A binder for this site on a DUF985 domain-containing protein from leotiomyceta faced a mixed chemical problem. Across the site's loops and strands, hydrophobic side chains lay among charged groups and glycines, so covering the greasy patches also meant accommodating their polar neighbors. Every complex described here was modeled, and every binding outcome was predicted from those models rather than measured.

Target sequence: MQYSLALFWLPFSLAFHLPNAFNKQVQRSKTPINECSAGQIIDLLNMETSDEGGYFYQTFKDPDVVPGTNRSISTAIYYLLQGSTGQSLWHTLDAAEVWHYYAGAPLVLSVSYNNGSCGKDYVMGPDLFGGQRPQAVVEKSQWQSARSLGEWTLVGTTVAPGFDPNGQVLKPKGWEPKSCKPTQ

Starting minibinder, 90 residues: MEDPMDRMLRMMSPRDREIFLDDLKDPDSEANRVFDQLQERSLADIRRQARARGASAGEADSLAARARERYAALRNGMSYEEYEERRRRE

Structure prediction before any mutation:
Amino acid sequence: MQYSLALFWLPFSLAFHLPNAFNKQVQRSKTPINECSAGQIIDLLNMETSDEGGYFYQTFKDPDVVPGTNRSISTAIYYLLQGSTGQSLWHTLDAAEVWHYYAGAPLVLSVSYNNGSCGKDYVMGPDLFGGQRPQAVVEKSQWQSARSLGEWTLVGTTVAPGFDPNGQVLKPKGWEPKSCKPTQ
Amino acid sequence: MEDPMDRMLRMMSPRDREIFLDDLKDPDSEANRVFDQLQERSLADIRRQARARGASAGEADSLAARARERYAALRNGMSYEEYEERRRRE
Repeated sequence: MQYSLALFWLPFSLAFHLPNAFNKQVQRSKTPINECSAGQIIDLLNMETSDEGGYFYQTFKDPDVVPGTNRSISTAIYYLLQGSTGQSLWHTLDAAEVWHYYAGAPLVLSVSYNNGSCGKDYVMGPDLFGGQRPQAVVEKSQWQSARSLGEWTLVGTTVAPGFDPNGQVLKPKGWEPKSCKPTQ
Repeated sequence: MEDPMDRMLRMMSPRDREIFLDDLKDPDSEANRVFDQLQERSLADIRRQARARGASAGEADSLAARARERYAALRNGMSYEEYEERRRRE
């Protein structure tokens, strides 16, 4: 509609026809994201290395704060993990974190209470019929770790109240939470 | 018709599929845990679909047993192309 003011006239004037420039931009953006390399995604989104492994870019930090603190009421990031990185470092946050799958290979999100009980794995991905889920919640103080099942996985995560590095407990490579062990 | 195992493999890019299948060589990998889950869901799905089409329980079990053998071959190094060809014959 907005592109067509000149078209009212007679046919619409070609001077008001902007679809060529728009079409060229759309054609340039036709490359499917799942055909991109991890490096192309990292460059496109200006991502930085993350302490847990992989790459992140903060997309949102709420300027509003939790009353009586300097802590943002919520933050959001892009997070990219490559299969070649292996499993990310186990960590907890002092706030709940919601994971959202966006693109790439499926990703295993492992959670644990670190108390000898069995942990749980979520297969993050788009295949709802196959038992994958595009969204999962890691609760406050729950241990978490992730591994991409392919070349890379891109997710978003949100944390509320917002991510605070002082509220993170991060374990070194090789550490694993206390979980159930099959004796057989 | 397409079981969860076949659907996941098909939906993965060829490169991601190669990485996933190679990771099965490590029996403690997350890939193997996912493979086990997909196998059990797929076998249940195969039985359910066969029964819905009128197959007996024994016939449904026979179909599931053949699929289990095909999945095992894939885990043991059969190429994805050969896996697909075998699946089409079944």

Each variant was made from, and compared with, the baseline, meaning the best design up to that point. All mutations were in the binder.

## Variant 1: positions 15 and 33

R to I at position 15, with R to K at position 33, ranked far below the starting design. In helix 2, R15 had rested against target E151, while R33 in helix 3 had formed a salt bridge with target D121. The variant could not be placed reliably, leaving its contacts unknown and the two effects unseparated.

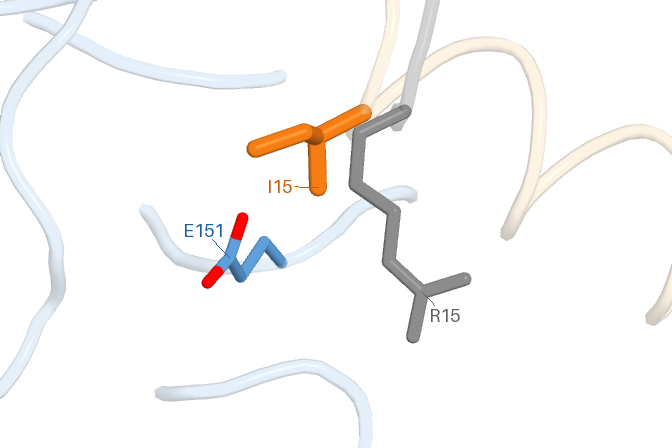
R to I at position 15, overlaid on the earlier pose, with the old side chain gray, the new one orange and target E151 blue. Here and below, any dashes link polar atoms that lie close in one sampled model; some don't hold up in repeat predictions, and the text doesn't count them.

## Variant 2: position 16

D to S at position 16 scored far below the baseline. D16, in helix 2, had touched target A105 and G150 and hydrogen-bonded to the backbone of E151. Serine removed a negative charge near that glutamate, yet no dependable pose emerged, and the contacts did not explain why.

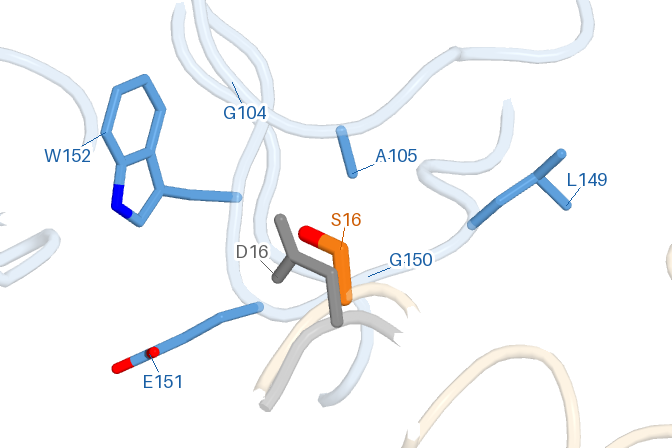
D to S at position 16, overlaid on the earlier pose beside target A105, G150 and E151.

## Variant 3: position 33

On its own, R to K at position 33 ranked far worse, with no credible placement. Lysine kept the positive charge, so the salt bridge to target D121 may have depended on arginine's longer reach or its broad, hydrogen-bonding guanidinium group.

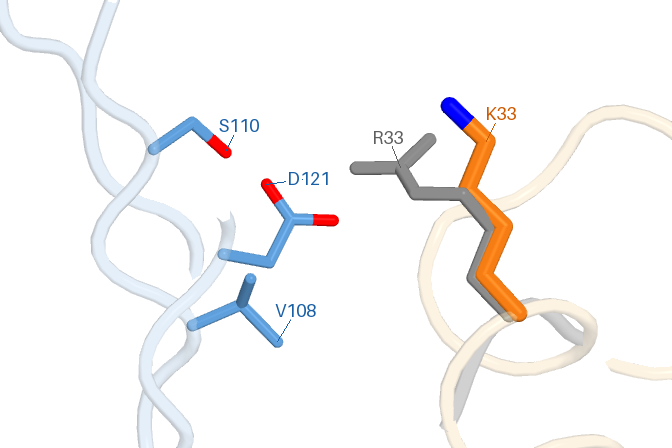
R to K at position 33, overlaid on the earlier pose near target V108, S110 and D121.

## Variant 4: positions 7 and 15

Combining R to L at position 7 with R to G at position 15 ranked far lower. R7, in helix 1, had lain against target F129 and paired with D127, while R15 had met target E151. The new pose was uncertain. Removing positive charges beside acidic residues plausibly hurt, and glycine may also have loosened helix 2.

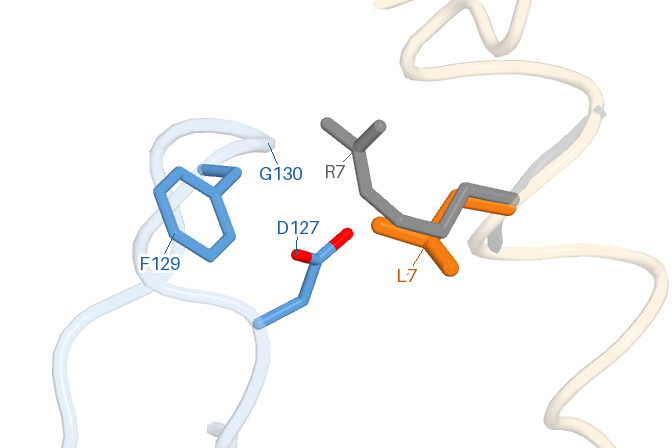
R to L at position 7, overlaid on the earlier pose near target D127, F129 and G130.

## Variant 5: positions 7 and 19

The variant carrying R to Q at position 7 and I to N at position 19 scored far below the baseline and could not be positioned with confidence. Glutamine lacked the charge to pair with target D127, and asparagine replaced a hydrophobic helix 2 side chain that had covered target G150 and E151. Either loss could have been responsible.

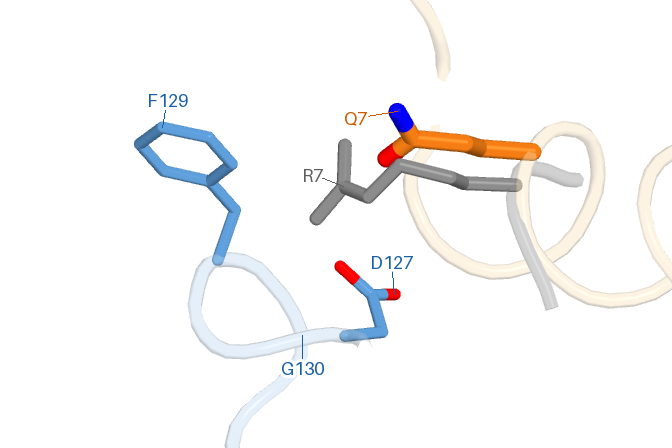
R to Q at position 7, overlaid on the earlier pose near target D127, F129 and G130.

## Variant 6: position 41

R to Y at position 41 ranked far worse. From helix 3, R41 had hydrogen-bonded to the backbone of target G130. A rigid aromatic ring perhaps could not reproduce that bond, although no reliable pose was available to check.

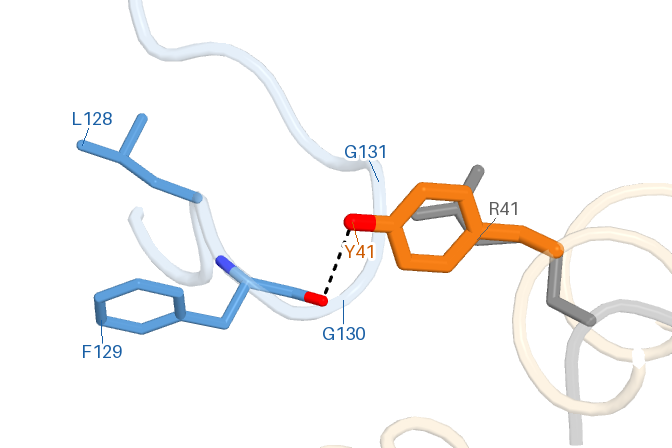
R to Y at position 41, with target F129, G130 and G131.

## Variant 7: positions 30 and 37

Together, E to K at position 30 and Q to M at position 37, both in helix 3, scored far above the baseline. E30 had hydrogen-bonded to target Q87 and formed a salt bridge with R147. K30 still lay against target V108 and R147, but hydrogen-bonded to S110 and paired with D121. Q37 had made no steady contact, and M37 only grazed target V123.

Elsewhere, binder P4 and M8 gained contacts with target G130 and P106, respectively, while binder R41 lost its hydrogen bond. The new charge pairing offered a plausible explanation, but neither mutation was tested alone. Both were carried forward as the new baseline.

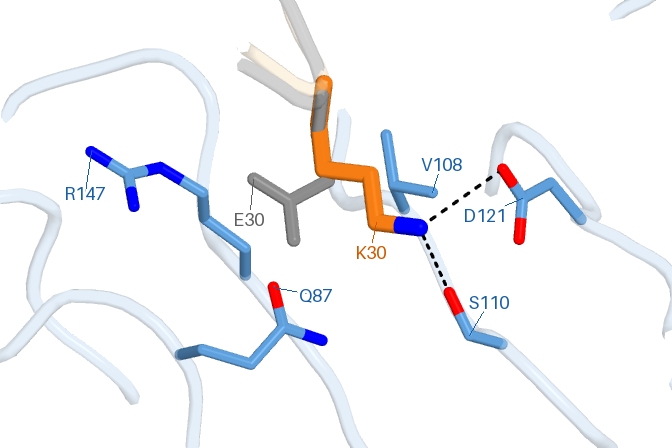
E to K at position 30, with target Q87, V108, S110, D121 and R147.

## Variant 8: position 4

P to V at position 4 ranked about level with the baseline and was not kept. Both side chains met target G130 from helix 1, suggesting that either small nonpolar group sufficed. Binder R7 lost contact with target F129, and binder M8 with target P106, at no evident net cost.

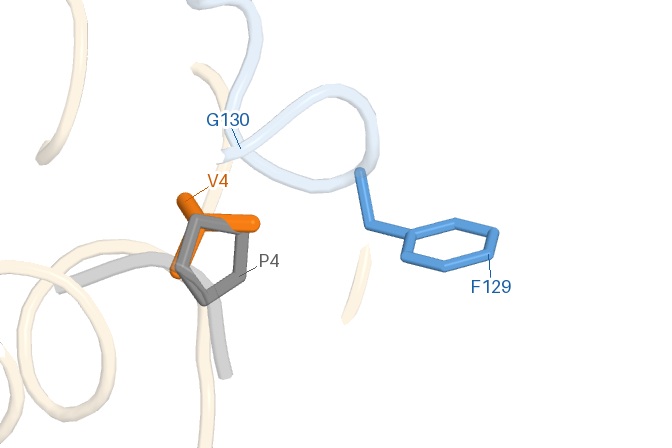
P to V at position 4, with target F129 and G130.

## Variant 9: positions 7 and 19

With R to A at position 7 and I to V at position 19, the design ranked far lower, and its placement was unresolved. Alanine could not supply the salt bridge to target D127, and the shorter valine may have covered target G150 and E151 less fully. Their shares of the loss remained unknown.

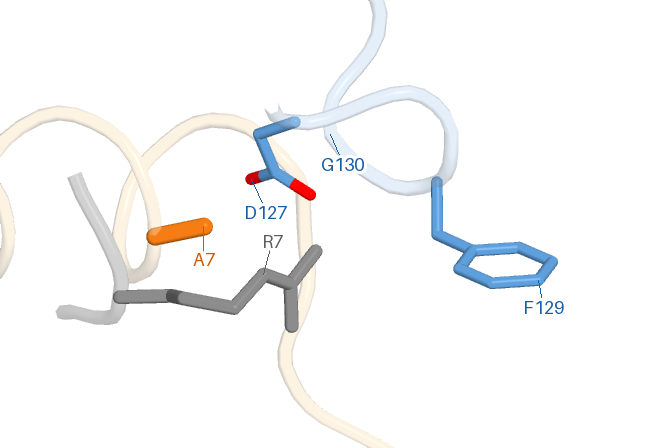
R to A at position 7, with target D127, F129 and G130.

## Variant 10: position 19

I to K at position 19 scored far below the baseline. Whereas isoleucine had sat on target G150 and E151, the binder now adopted a different pose, with lysine against target G83 and G150 and close to R147. Charge repulsion and the loss of branched hydrophobic packing were both possible causes.

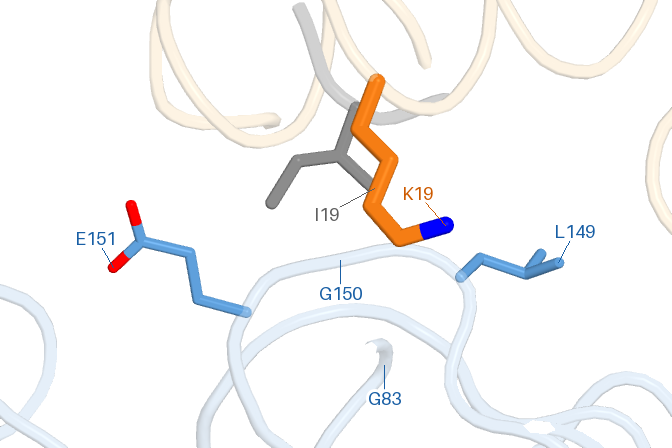
I to K at position 19, with target G83, G150 and E151.

## Variant 11: position 16

D to S at position 16, now in a binder carrying K30 and M37, ranked higher and became the baseline. Serine gave up contact with target A105 but kept G150 and the hydrogen bond to the E151 backbone, probably relieving repulsion from that glutamate. Binder M37 gained contact with target G131, while binder R7 and V34 lost target F129 and V123, respectively.

The same mutation had ranked far worse in the starting design, so its predicted value depended on the rest of the binder.

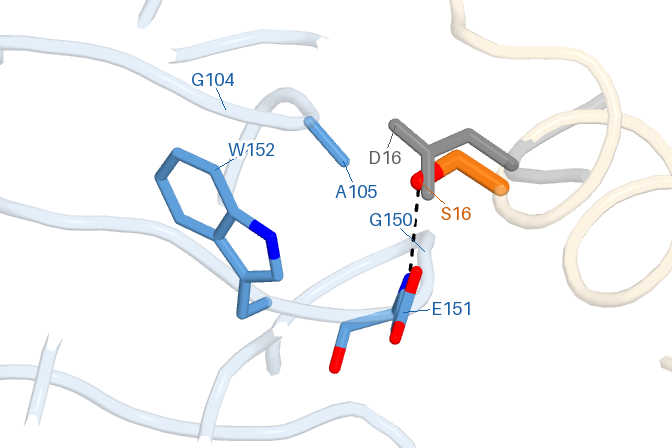
D to S at position 16, with target A105, G150 and E151.

## Variant 12: positions 19 and 31

I to L at position 19 plus A to D at position 31 ranked far worse. Leucine touched target E151 but no longer G150. In helix 3, A31 had only brushed target L149, whereas D31 formed a salt bridge with target R147. Meanwhile, binder K30 lost its contacts with target V108, S110 and D121. The new bridge apparently did not offset these losses, though neither mutation could be blamed alone.

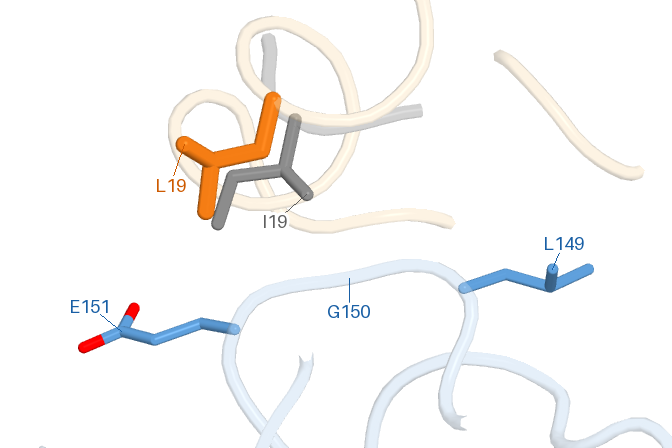
I to L at position 19, with target L149, G150 and E151.

## Variant 13: positions 8 and 16

Pairing M to Q at position 8 with S to N at position 16 scored below the baseline. In helix 1, Q8 exchanged methionine's packing against target P106 for a hydrogen bond to Q132. N16 retained serine's contacts and added target A105. Binder M11 gained target D127, while binder M37 lost target G131. Reduced nonpolar packing may have outweighed the gains, but the mutations were not separated.

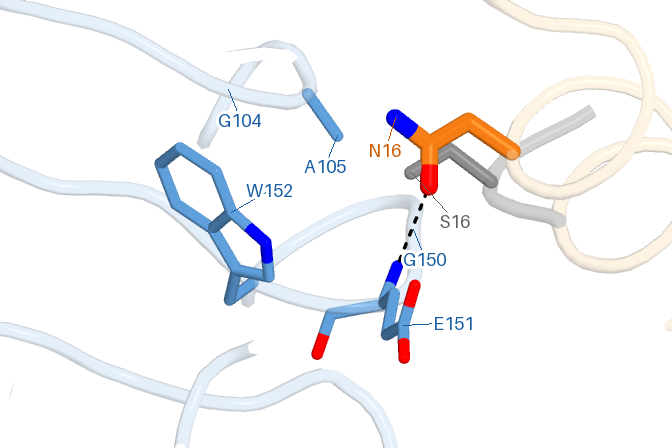
S to N at position 16, with target A105, G150 and E151.

## Variant 14: position 8

M to Y at position 8 ranked lower. Tyrosine still met target P106, and binder M11 gained target D127, but binder P4 lost target G130, and binder M37 and R41 lost target G131. The bulkier ring may have held the binder away from that glycine loop.

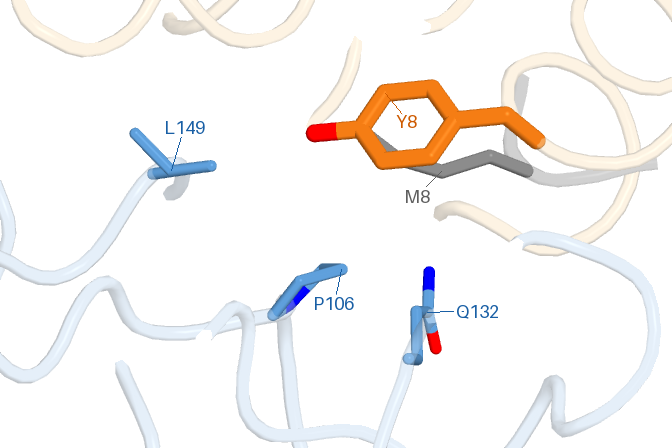
M to Y at position 8, with target P106, Q132 and L149.

## Variant 15: position 30

K to H at position 30 scored below the baseline. In an altered pose, histidine kept a hydrogen bond to target S110, touched W90 and made a backbone hydrogen bond with E176. The salt bridge to target D121 and the packing against V108 and R147 disappeared. Shorter and usually uncharged, histidine seemed a poorer partner for the aspartate.

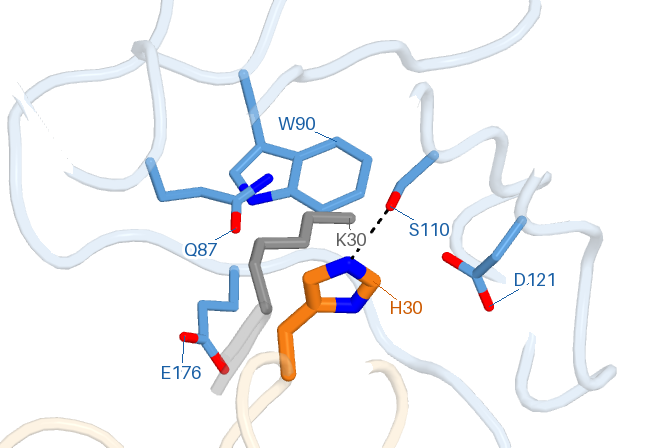
K to H at position 30, with the old binder overlaid on the new pose near target W90, S110, D121 and E176.

## The final design and its lessons

The best design was variant 11, which ranked far above the start and had a confidently predicted interface. It carried D to S at position 16, E to K at position 30 and Q to M at position 37.

Final sequence: MEDPMDRMLRMMSPRSREIFLDDLKDPDSKANRVFDMLQERSLADIRRQARARGASAGEADSLAARARERYAALRNGMSYEEYEERRRRE

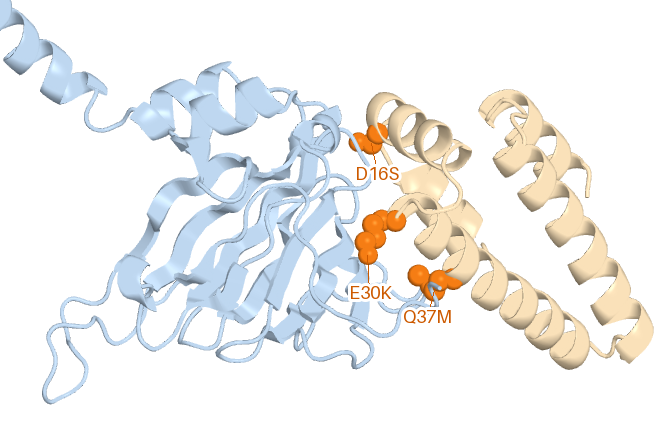
The whole final complex, with the target pale blue, the binder pale orange and side chains that differed from the start as orange spheres.

The predictions favored long, positive side chains opposite the target's aspartates: binder R7 at D127, and binder K30 and R33 at D121. Binder D23 supplied the reverse pairing with target R147. At the target's G150 and E151, they favored the binder's R15, a hydrophobic I19 and, once K30 and M37 were present, a small, neutral hydrogen-bonding residue at position 16.

Packing completed the modeled interface. Binder M8 and M12 covered target P106, binder F20 and V34 covered target L149, and binder P4, M37 and R41 lined the target's G130 and G131, with valine tolerated at position 4.

The predictions disfavored tyrosine at positions 8 and 41, lysine at 19 and 33, and histidine at 30. Every variant that replaced R7 or R15 also ranked far lower, though always alongside another mutation. New polar contacts were not favored when they came at the expense of established packing and charge pairs.